Designing an antibody Fv against a bacterial rhodanese domain-containing protein

The target is a bacterial rhodanese domain-containing protein: MYEITPAEAKARLEAGEAKLIDVRERVEWETARIEGSELVPMGDLRQELQRLEALAEESLLVIVCHHGVRSLRVVNWLRSQGVDNCVSMAGGIERWSTQVDAAVPRY

The starting Fv, with heavy (HC) and light (LC) chains each numbered sequentially: VH: EVQLQESGPGLVKPGGSLSLSCAASGFTSDLTDFSWVRQTPERGLEWVAYIFTYFDQTYAPSTVKGRFTVSRDNAKNTLYLQMNSLTSEDTAVYYCAALDYGREIGFRYWGQGTLVTVSS VL: DIQMTQSPASLSASVGDRVTITCRASENIDIVLAWYQQKPGKSPKLLVYNANKLHEGVPSRFSGSGSGTDFSLTISSLQPEDFATYYCQHENMLSATFGSGTKLEIK

Backbone model:
Amino acid sequence: MYEITPAEAKARLEAGEAKLIDVRERVEWETARIEGSELVPMGDLRQELQRLEALAEESLLVIVCHHGVRSLRVVNWLRSQGVDNCVSMAGGIERWSTQVDAAVPRY
Amino acid sequence: EVQLQESGPGLVKPGGSLSLSCAASGFTSDLTDFSWVRQTPERGLEWVAYIFTYFDQTYAPSTVKGRFTVSRDNAKNTLYLQMNSLTSEDTAVYYCAALDYGREIGFRYWGQGTLVTVSS
Amino acid sequence: DIQMTQSPASLSASVGDRVTITCRASENIDIVLAWYQQKPGKSPKLLVYNANKLHEGVPSRFSGSGSGTDFSLTISSLQPEDFATYYCQHENMLSATFGSGTKLEIK
Repeated sequence: MYEITPAEAKARLEAGEAKLIDVRERVEWETARIEGSELVPMGDLRQELQRLEALAEESLLVIVCHHGVRSLRVVNWLRSQGVDNCVSMAGGIERWSTQVDAAVPRY
Repeated sequence: EVQLQESGPGLVKPGGSLSLSCAASGFTSDLTDFSWVRQTPERGLEWVAYIFTYFDQTYAPSTVKGRFTVSRDNAKNTLYLQMNSLTSEDTAVYYCAALDYGREIGFRYWGQGTLVTVSS
Repeated sequence: DIQMTQSPASLSASVGDRVTITCRASENIDIVLAWYQQKPGKSPKLLVYNANKLHEGVPSRFSGSGSGTDFSLTISSLQPEDFATYYCQHENMLSATFGSGTKLEIK
């Protein structure tokens, strides 16, 4: 309910049903990232809330971080703010790299 | 340098209340989260409160939920743990701890610990 | 609730020995696991995070390994200052779960 697997997230993204939001720091983004994802560092989320709410009305927001810890907290917060159409990608970019797309570097 | 320092030890009778404080100095990031962790020989380490600083959210485990309340005073850089309806099972050393959430490193910083004794 | 089972509960060893302490999670936690050292009368000290990453300033004789449910902490050559209790710990969205600890004593 709060989480989605990397394989399921890939399927939703390929179907155009989801949007990938990366909440890591920019230095992490520059090291490794999922193509097509949008960087919204966690410290910017409060000022981005209205925009994310609008995006969630049209697509499932898949929130991602390195290991799934930050992103799960973000989903919990977004839902507390009324943005219900969001899930955390379990295992983060680390699990994406090992299970979905080995071209994404591990770090 | 960053430091955490808990209030001094406390002695409380069963059913009583106690407020602990933790002075948090040197932390400059809004992404630093804090926790209260207690320790006994029988149960080891157990978290009893979590503060998600950026989101201004707090959580507690079911074992203390409704009895323990955590809060933060940003002007004083101080965390508080209000403990109510205490029993002998709440006797423990209480630590204030912090993590750098933006770097996902575990509980990197710990206070010295303060003993709370709940006894008749 | 995730449980963290540590073994052994206590361990006697000599200076220079190689020691290994284990931690088992009740379900898959990927690599979201930390190790702490606690000396008598002192607060815990972070040694390892993300299962195998050595925290700043920790001697290289310490190493962590494992993923999924089975994890270990190894001290390659035990030093006198390594007498302590060691704890593993997992964190998820709403909790931080510690193992019961392993007390390491000199023989």

All structures and binding outcomes here are computed predictions, not measurements.

Introducing HC Phe52 to Thr, Tyr54 to Gln, Leu99 to Tyr and Gly102 to Ala greatly lowers the binder's predicted affinity. HC Thr52 only grazes target Arg73, where the phenylalanine rested, and HC Gln54 loses the tyrosine's hydrogen bonds to the backbone of target Gly43 and Arg46. HC Tyr99 makes little contact, while HC Ala102 keeps a backbone hydrogen bond to target Arg70. The lost aromatic rings may be responsible, but no mutation is isolated.

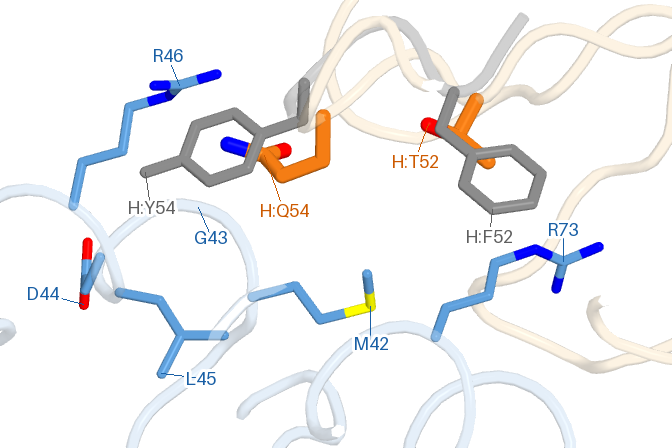
HC Tyr54 to Gln and Phe52 to Thr near target Met42, Gly43, Arg46 and Arg73, with old side chains gray, new ones orange and target residues blue. Throughout, dashed lines are the polar contacts of just the one model drawn; the discussion ignores those that don't recur across predictions.

The predicted grip of the HC Tyr50 to Met mutant neither tightens nor loosens appreciably. Tyrosine lies against target Arg73 and hydrogen bonds to it, whereas methionine scarcely reaches it, so these contacts appear dispensable. The starting design is retained.

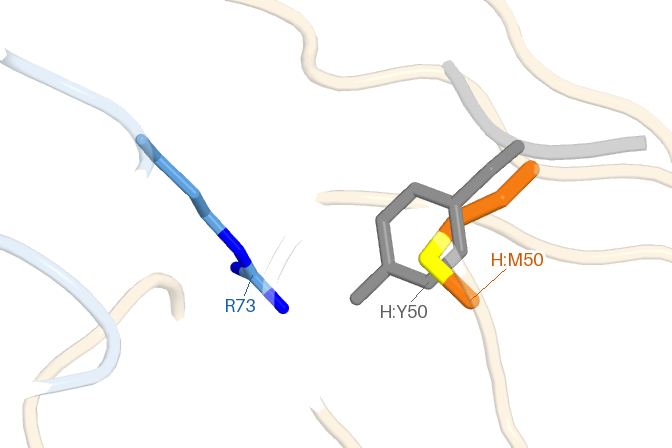
HC Tyr50 to Met beside target Arg73.

The modelled interface after HC Phe55 to Leu is plausibly far less stable. Phenylalanine sits in a hydrophobic patch formed by target Met42, Leu45, Val74 and Trp77. The mutant cannot be placed reliably on the target, perhaps because the smaller, branched leucine covers less of this patch than a flat ring.

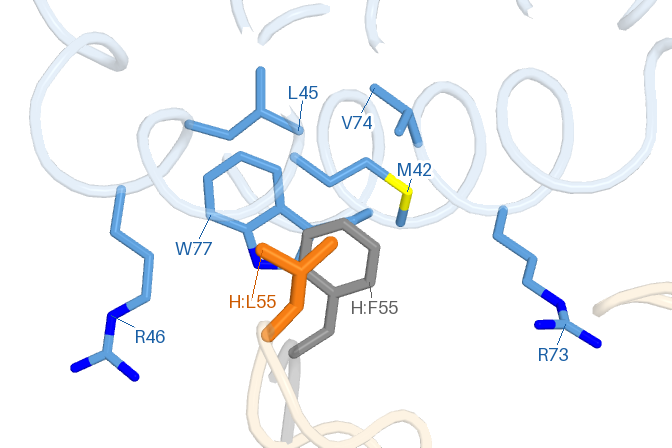
HC Phe55 to Leu with target Met42, Leu45, Val74 and Trp77.

Introducing HC Tyr54 to Leu and LC Leu94 to Ile lowers the predicted affinity. HC Leu54 touches target Met42 and Gly43, and its backbone still bonds to target Arg46, but the tyrosine's hydrogen bonds to the target backbone disappear. Neither residue at LC 94 makes lasting contact, so the HC mutation is the likelier cause in this setting.

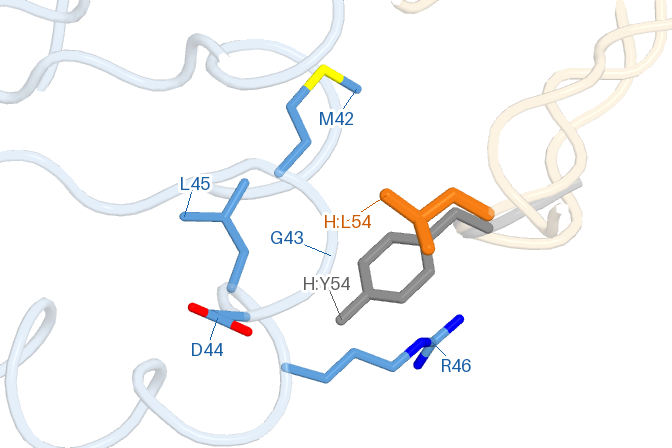
HC Tyr54 to Leu near target Met42, Gly43 and Arg46.

With HC Tyr54 to Met, Gly102 to Arg and Glu104 to Ala, plus LC Asp30 to Lys, the predicted grip loosens sharply. No dependable binding arrangement emerges. Originally, HC Glu104 forms a salt bridge with target Arg70, and LC Asp30 with target Arg95. Removing both acids while adding positive charges near these arginines probably trades attraction for repulsion.

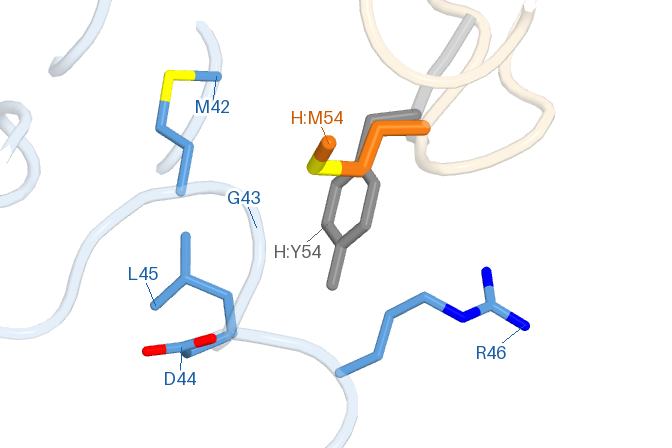
HC Tyr54 to Met with target Met42, Gly43 and Arg46.

After HC Tyr101 to Glu and Glu104 to Pro, the computed interface is plausibly much less stable. The tyrosine lay against target Met42, Arg70 and Arg73, and HC Glu104 held both the charge and the backbone of target Arg70. The mutant's position is uncertain, but proline cannot replace those bonds and may also distort the loop.

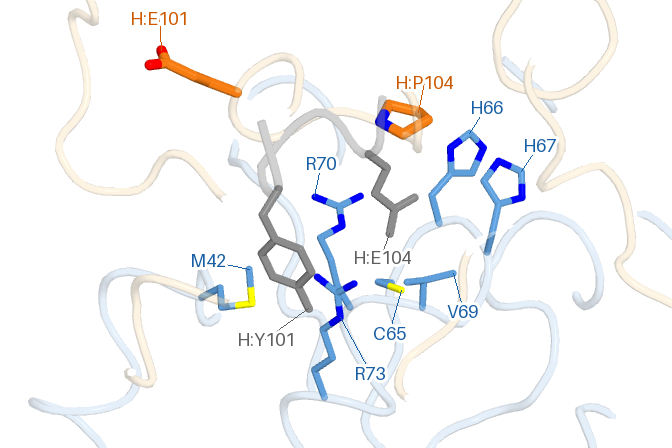
HC Glu104 to Pro and Tyr101 to Glu with target Met42, Arg70 and Arg73.

Introducing LC Glu91 to Tyr, Asn92 to Lys, Met93 to Tyr and Ala96 to Phe raises the predicted affinity. In this third LC binding loop, position 91 gives up its salt bridge to target Arg73, but LC Lys92 forms one with target Glu3. LC Tyr93 hydrogen bonds to the same glutamate while staying against target Leu72, and LC Phe96 now meets target Arg73. Together the new contacts seem to outweigh the loss. This becomes the best design so far, and all four mutations carry forward.

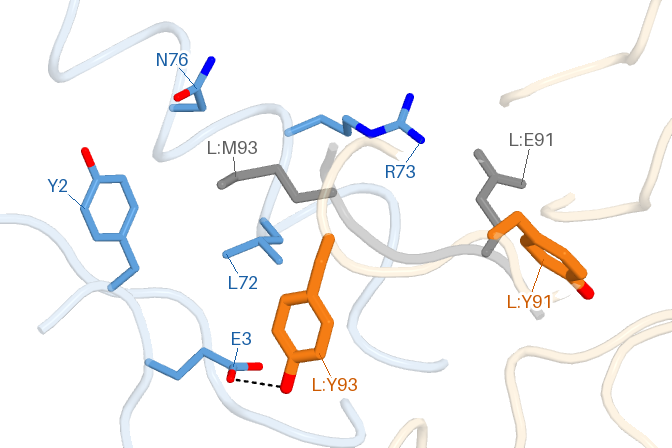
LC Met93 to Tyr and Glu91 to Tyr near target Glu3, Leu72, Arg73 and Asn76.

The modelled grip of the HC Asp56 to Gly mutant is about unchanged. Either residue only brushes target Arg46, which suggests that this position contributes little. HC Phe55 also slips away from target Val74 without evident cost. The mutation is not kept.

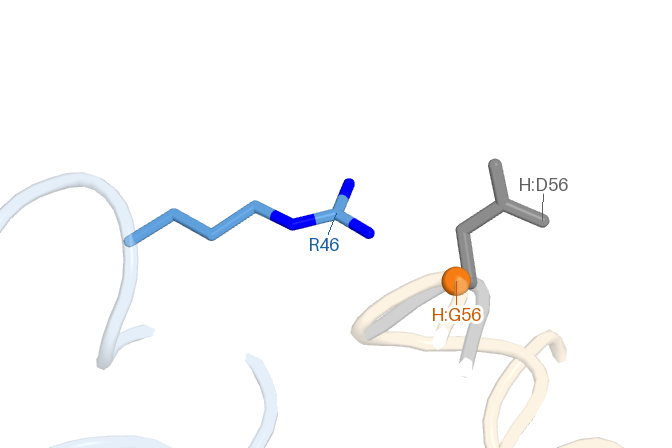
HC Asp56 to Gly beside target Arg46.

The interface after HC Gly102 to Leu and Glu104 to Leu, with LC Asp30 to Asn and Tyr91 to Ser, is predicted to be far less stable. LC Tyr91 had little contact to lose, but the acids paired with target Arg70 and Arg95 are again gone. Lost charge pairing is a reasonable guess, although there is no trustworthy structure to support it.

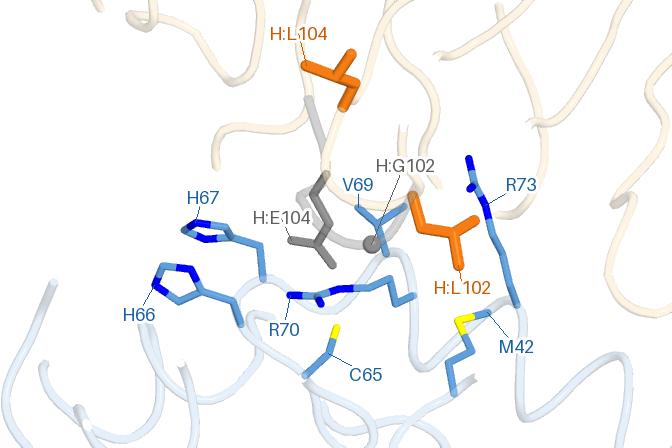
HC Glu104 to Leu and Gly102 to Leu with target His67, Val69 and Arg70.

Introducing HC Phe55 to Leu and Gly102 to Asp, with LC Asn50 to Ser and Lys53 to Met, lowers the expected affinity. HC Leu55 retains only Trp77 of the target's hydrophobic patch, and HC Asp102 loses the backbone hydrogen bond to target Arg70 without gaining a salt bridge. Both LC positions are peripheral, so the HC mutations probably matter more.

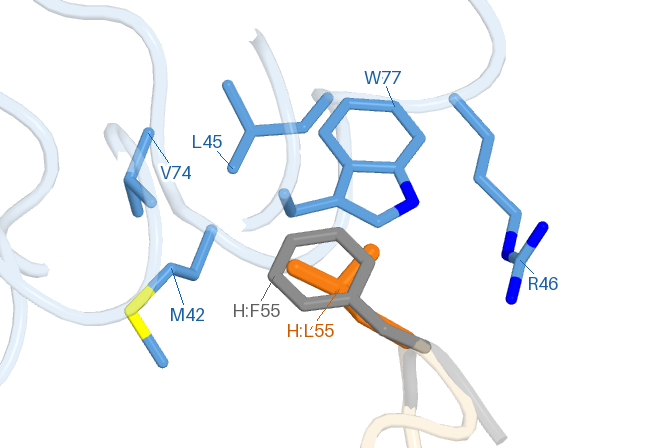
HC Phe55 to Leu near target Met42, Leu45, Val74 and Trp77.

The predicted grip of the HC Leu99 to Glu mutant tightens. Leucine has no persistent contact here, whereas glutamate forms a salt bridge with target Arg73, perhaps restoring the charge pairing that LC Glu91 once supplied. Nearby, HC Tyr101 shifts from target Met42 to hydrogen bond with target Glu25, while HC Tyr59 loses its bond to target Asn76. HC Glu99 joins the best design so far.

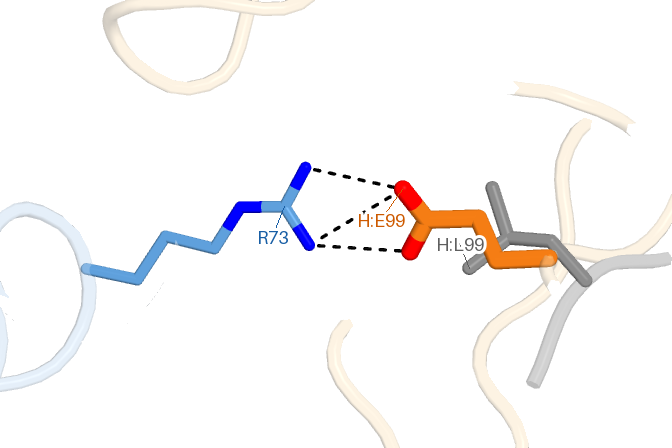
HC Leu99 to Glu beside target Arg73.

The modelled interface after HC Glu104 to Trp and LC Ile31 to His is plausibly less stable. Tryptophan lies against target Met42, Arg70 and Arg73, but lacks the glutamate's salt bridge to target Arg70 and its hydrogen bonds to the backbone of target His67 and Arg70. LC 31 only skims target His67 either way, suggesting that bulk at HC 104 is a poor substitute for those polar bonds.

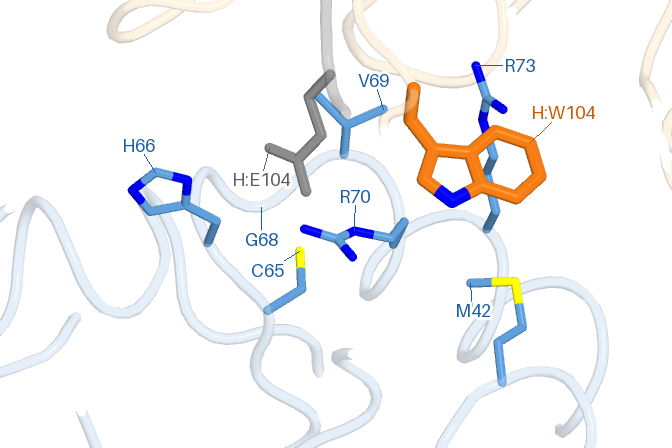
HC Glu104 to Trp near target Met42, Arg70 and Arg73.

Introducing HC Phe55 to Leu alone into the best design so far lowers its predicted affinity. Leucine keeps the backbone bond to target Arg46 and the contact with target Trp77, but no longer reaches target Met42 or Leu45. Incomplete coverage of the patch again fits the result.

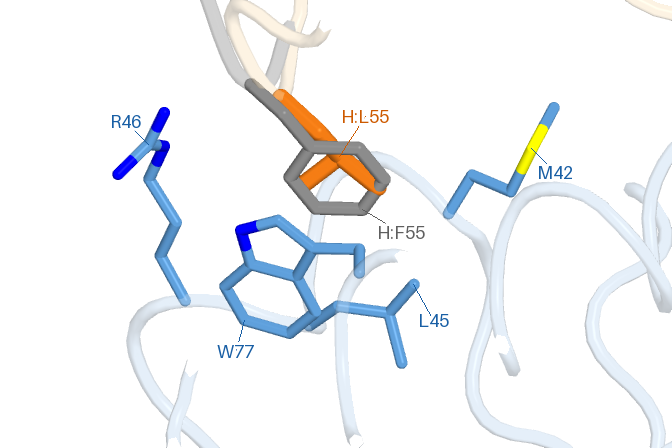
HC Phe55 to Leu with target Met42, Leu45, Arg46 and Trp77.

The computed grip of the HC Tyr101 to Leu mutant stays about the same. Leucine leaves target Glu25 and settles against target Met42, Arg70 and Arg73. Meanwhile, HC Tyr54 loses its contact with target Met42 and its bond to the backbone of target Arg46. Gains and losses seem to cancel, and the mutant is set aside.

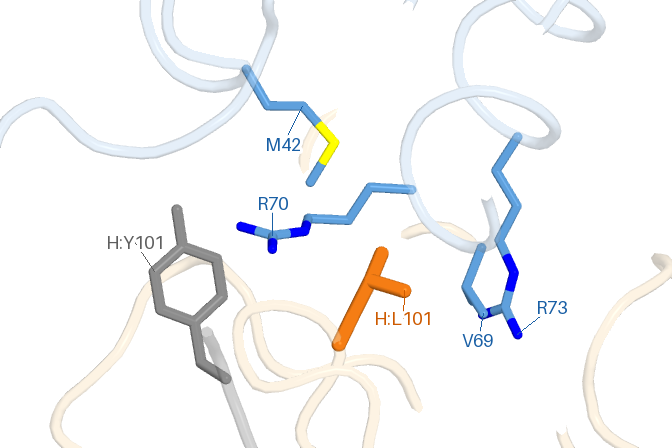
HC Tyr101 to Leu near target Met42, Arg70 and Arg73, with the old binder overlaid on the new pose.

The modelled interface after HC Tyr54 to Leu and Tyr101 to Leu together is plausibly more stable. Both leucines touch target Met42, as does HC Leu31, forming a hydrophobic cluster. Since HC Leu101 alone changed little, HC Leu54 appears to help in this setting, despite its earlier showing. Perhaps tyrosine is less useful there once HC Leu101 has loosened its contacts. Both mutations are kept.

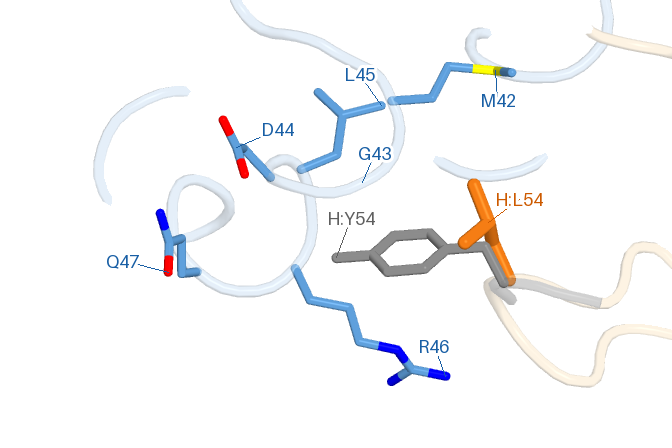
HC Tyr54 to Leu beside target Met42, Gly43 and Arg46.

The best design overall combines HC Leu54, Glu99 and Leu101 with LC Tyr91, Lys92, Tyr93 and Phe96. Its interface is modelled with confidence, and it is predicted to bind far better than the starting Fv.

Final sequence: VH: EVQLQESGPGLVKPGGSLSLSCAASGFTSDLTDFSWVRQTPERGLEWVAYIFTLFDQTYAPSTVKGRFTVSRDNAKNTLYLQMNSLTSEDTAVYYCAAEDLGREIGFRYWGQGTLVTVSS VL: DIQMTQSPASLSASVGDRVTITCRASENIDIVLAWYQQKPGKSPKLLVYNANKLHEGVPSRFSGSGSGTDFSLTISSLQPEDFATYYCQHYKYLSFTFGSGTKLEIK

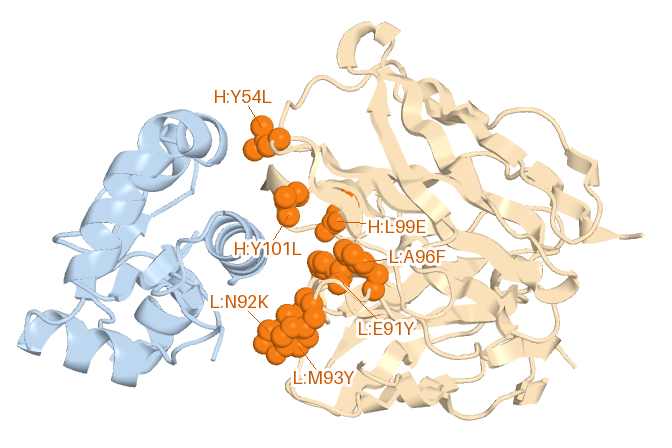
The whole final complex, with the target pale blue, the binder pale orange and side chains that differ from the start as orange spheres.

For this target, the predictions favor acids facing its arginines: HC Asp33 and Glu99 at target Arg73, HC Glu104 at target Arg70, and LC Asp30 at target Arg95. They favor phenylalanine at HC 55 against target Leu45 and Trp77, and leucines together at HC 54 and 101 around target Met42. The LC 91, 92, 93 and 96 mutations are supported as a group, offering lysine and tyrosine to target Glu3 and aromatic rings to target Val69, Leu72 and Arg73.

The predictions argue against leucine at HC 55, and give no support to replacing HC Tyr54 without leucine at HC 101. Every mutant that replaces HC Gly102, HC Glu104 or LC Asp30 also fares worse, so these are best preserved, although none was changed on its own.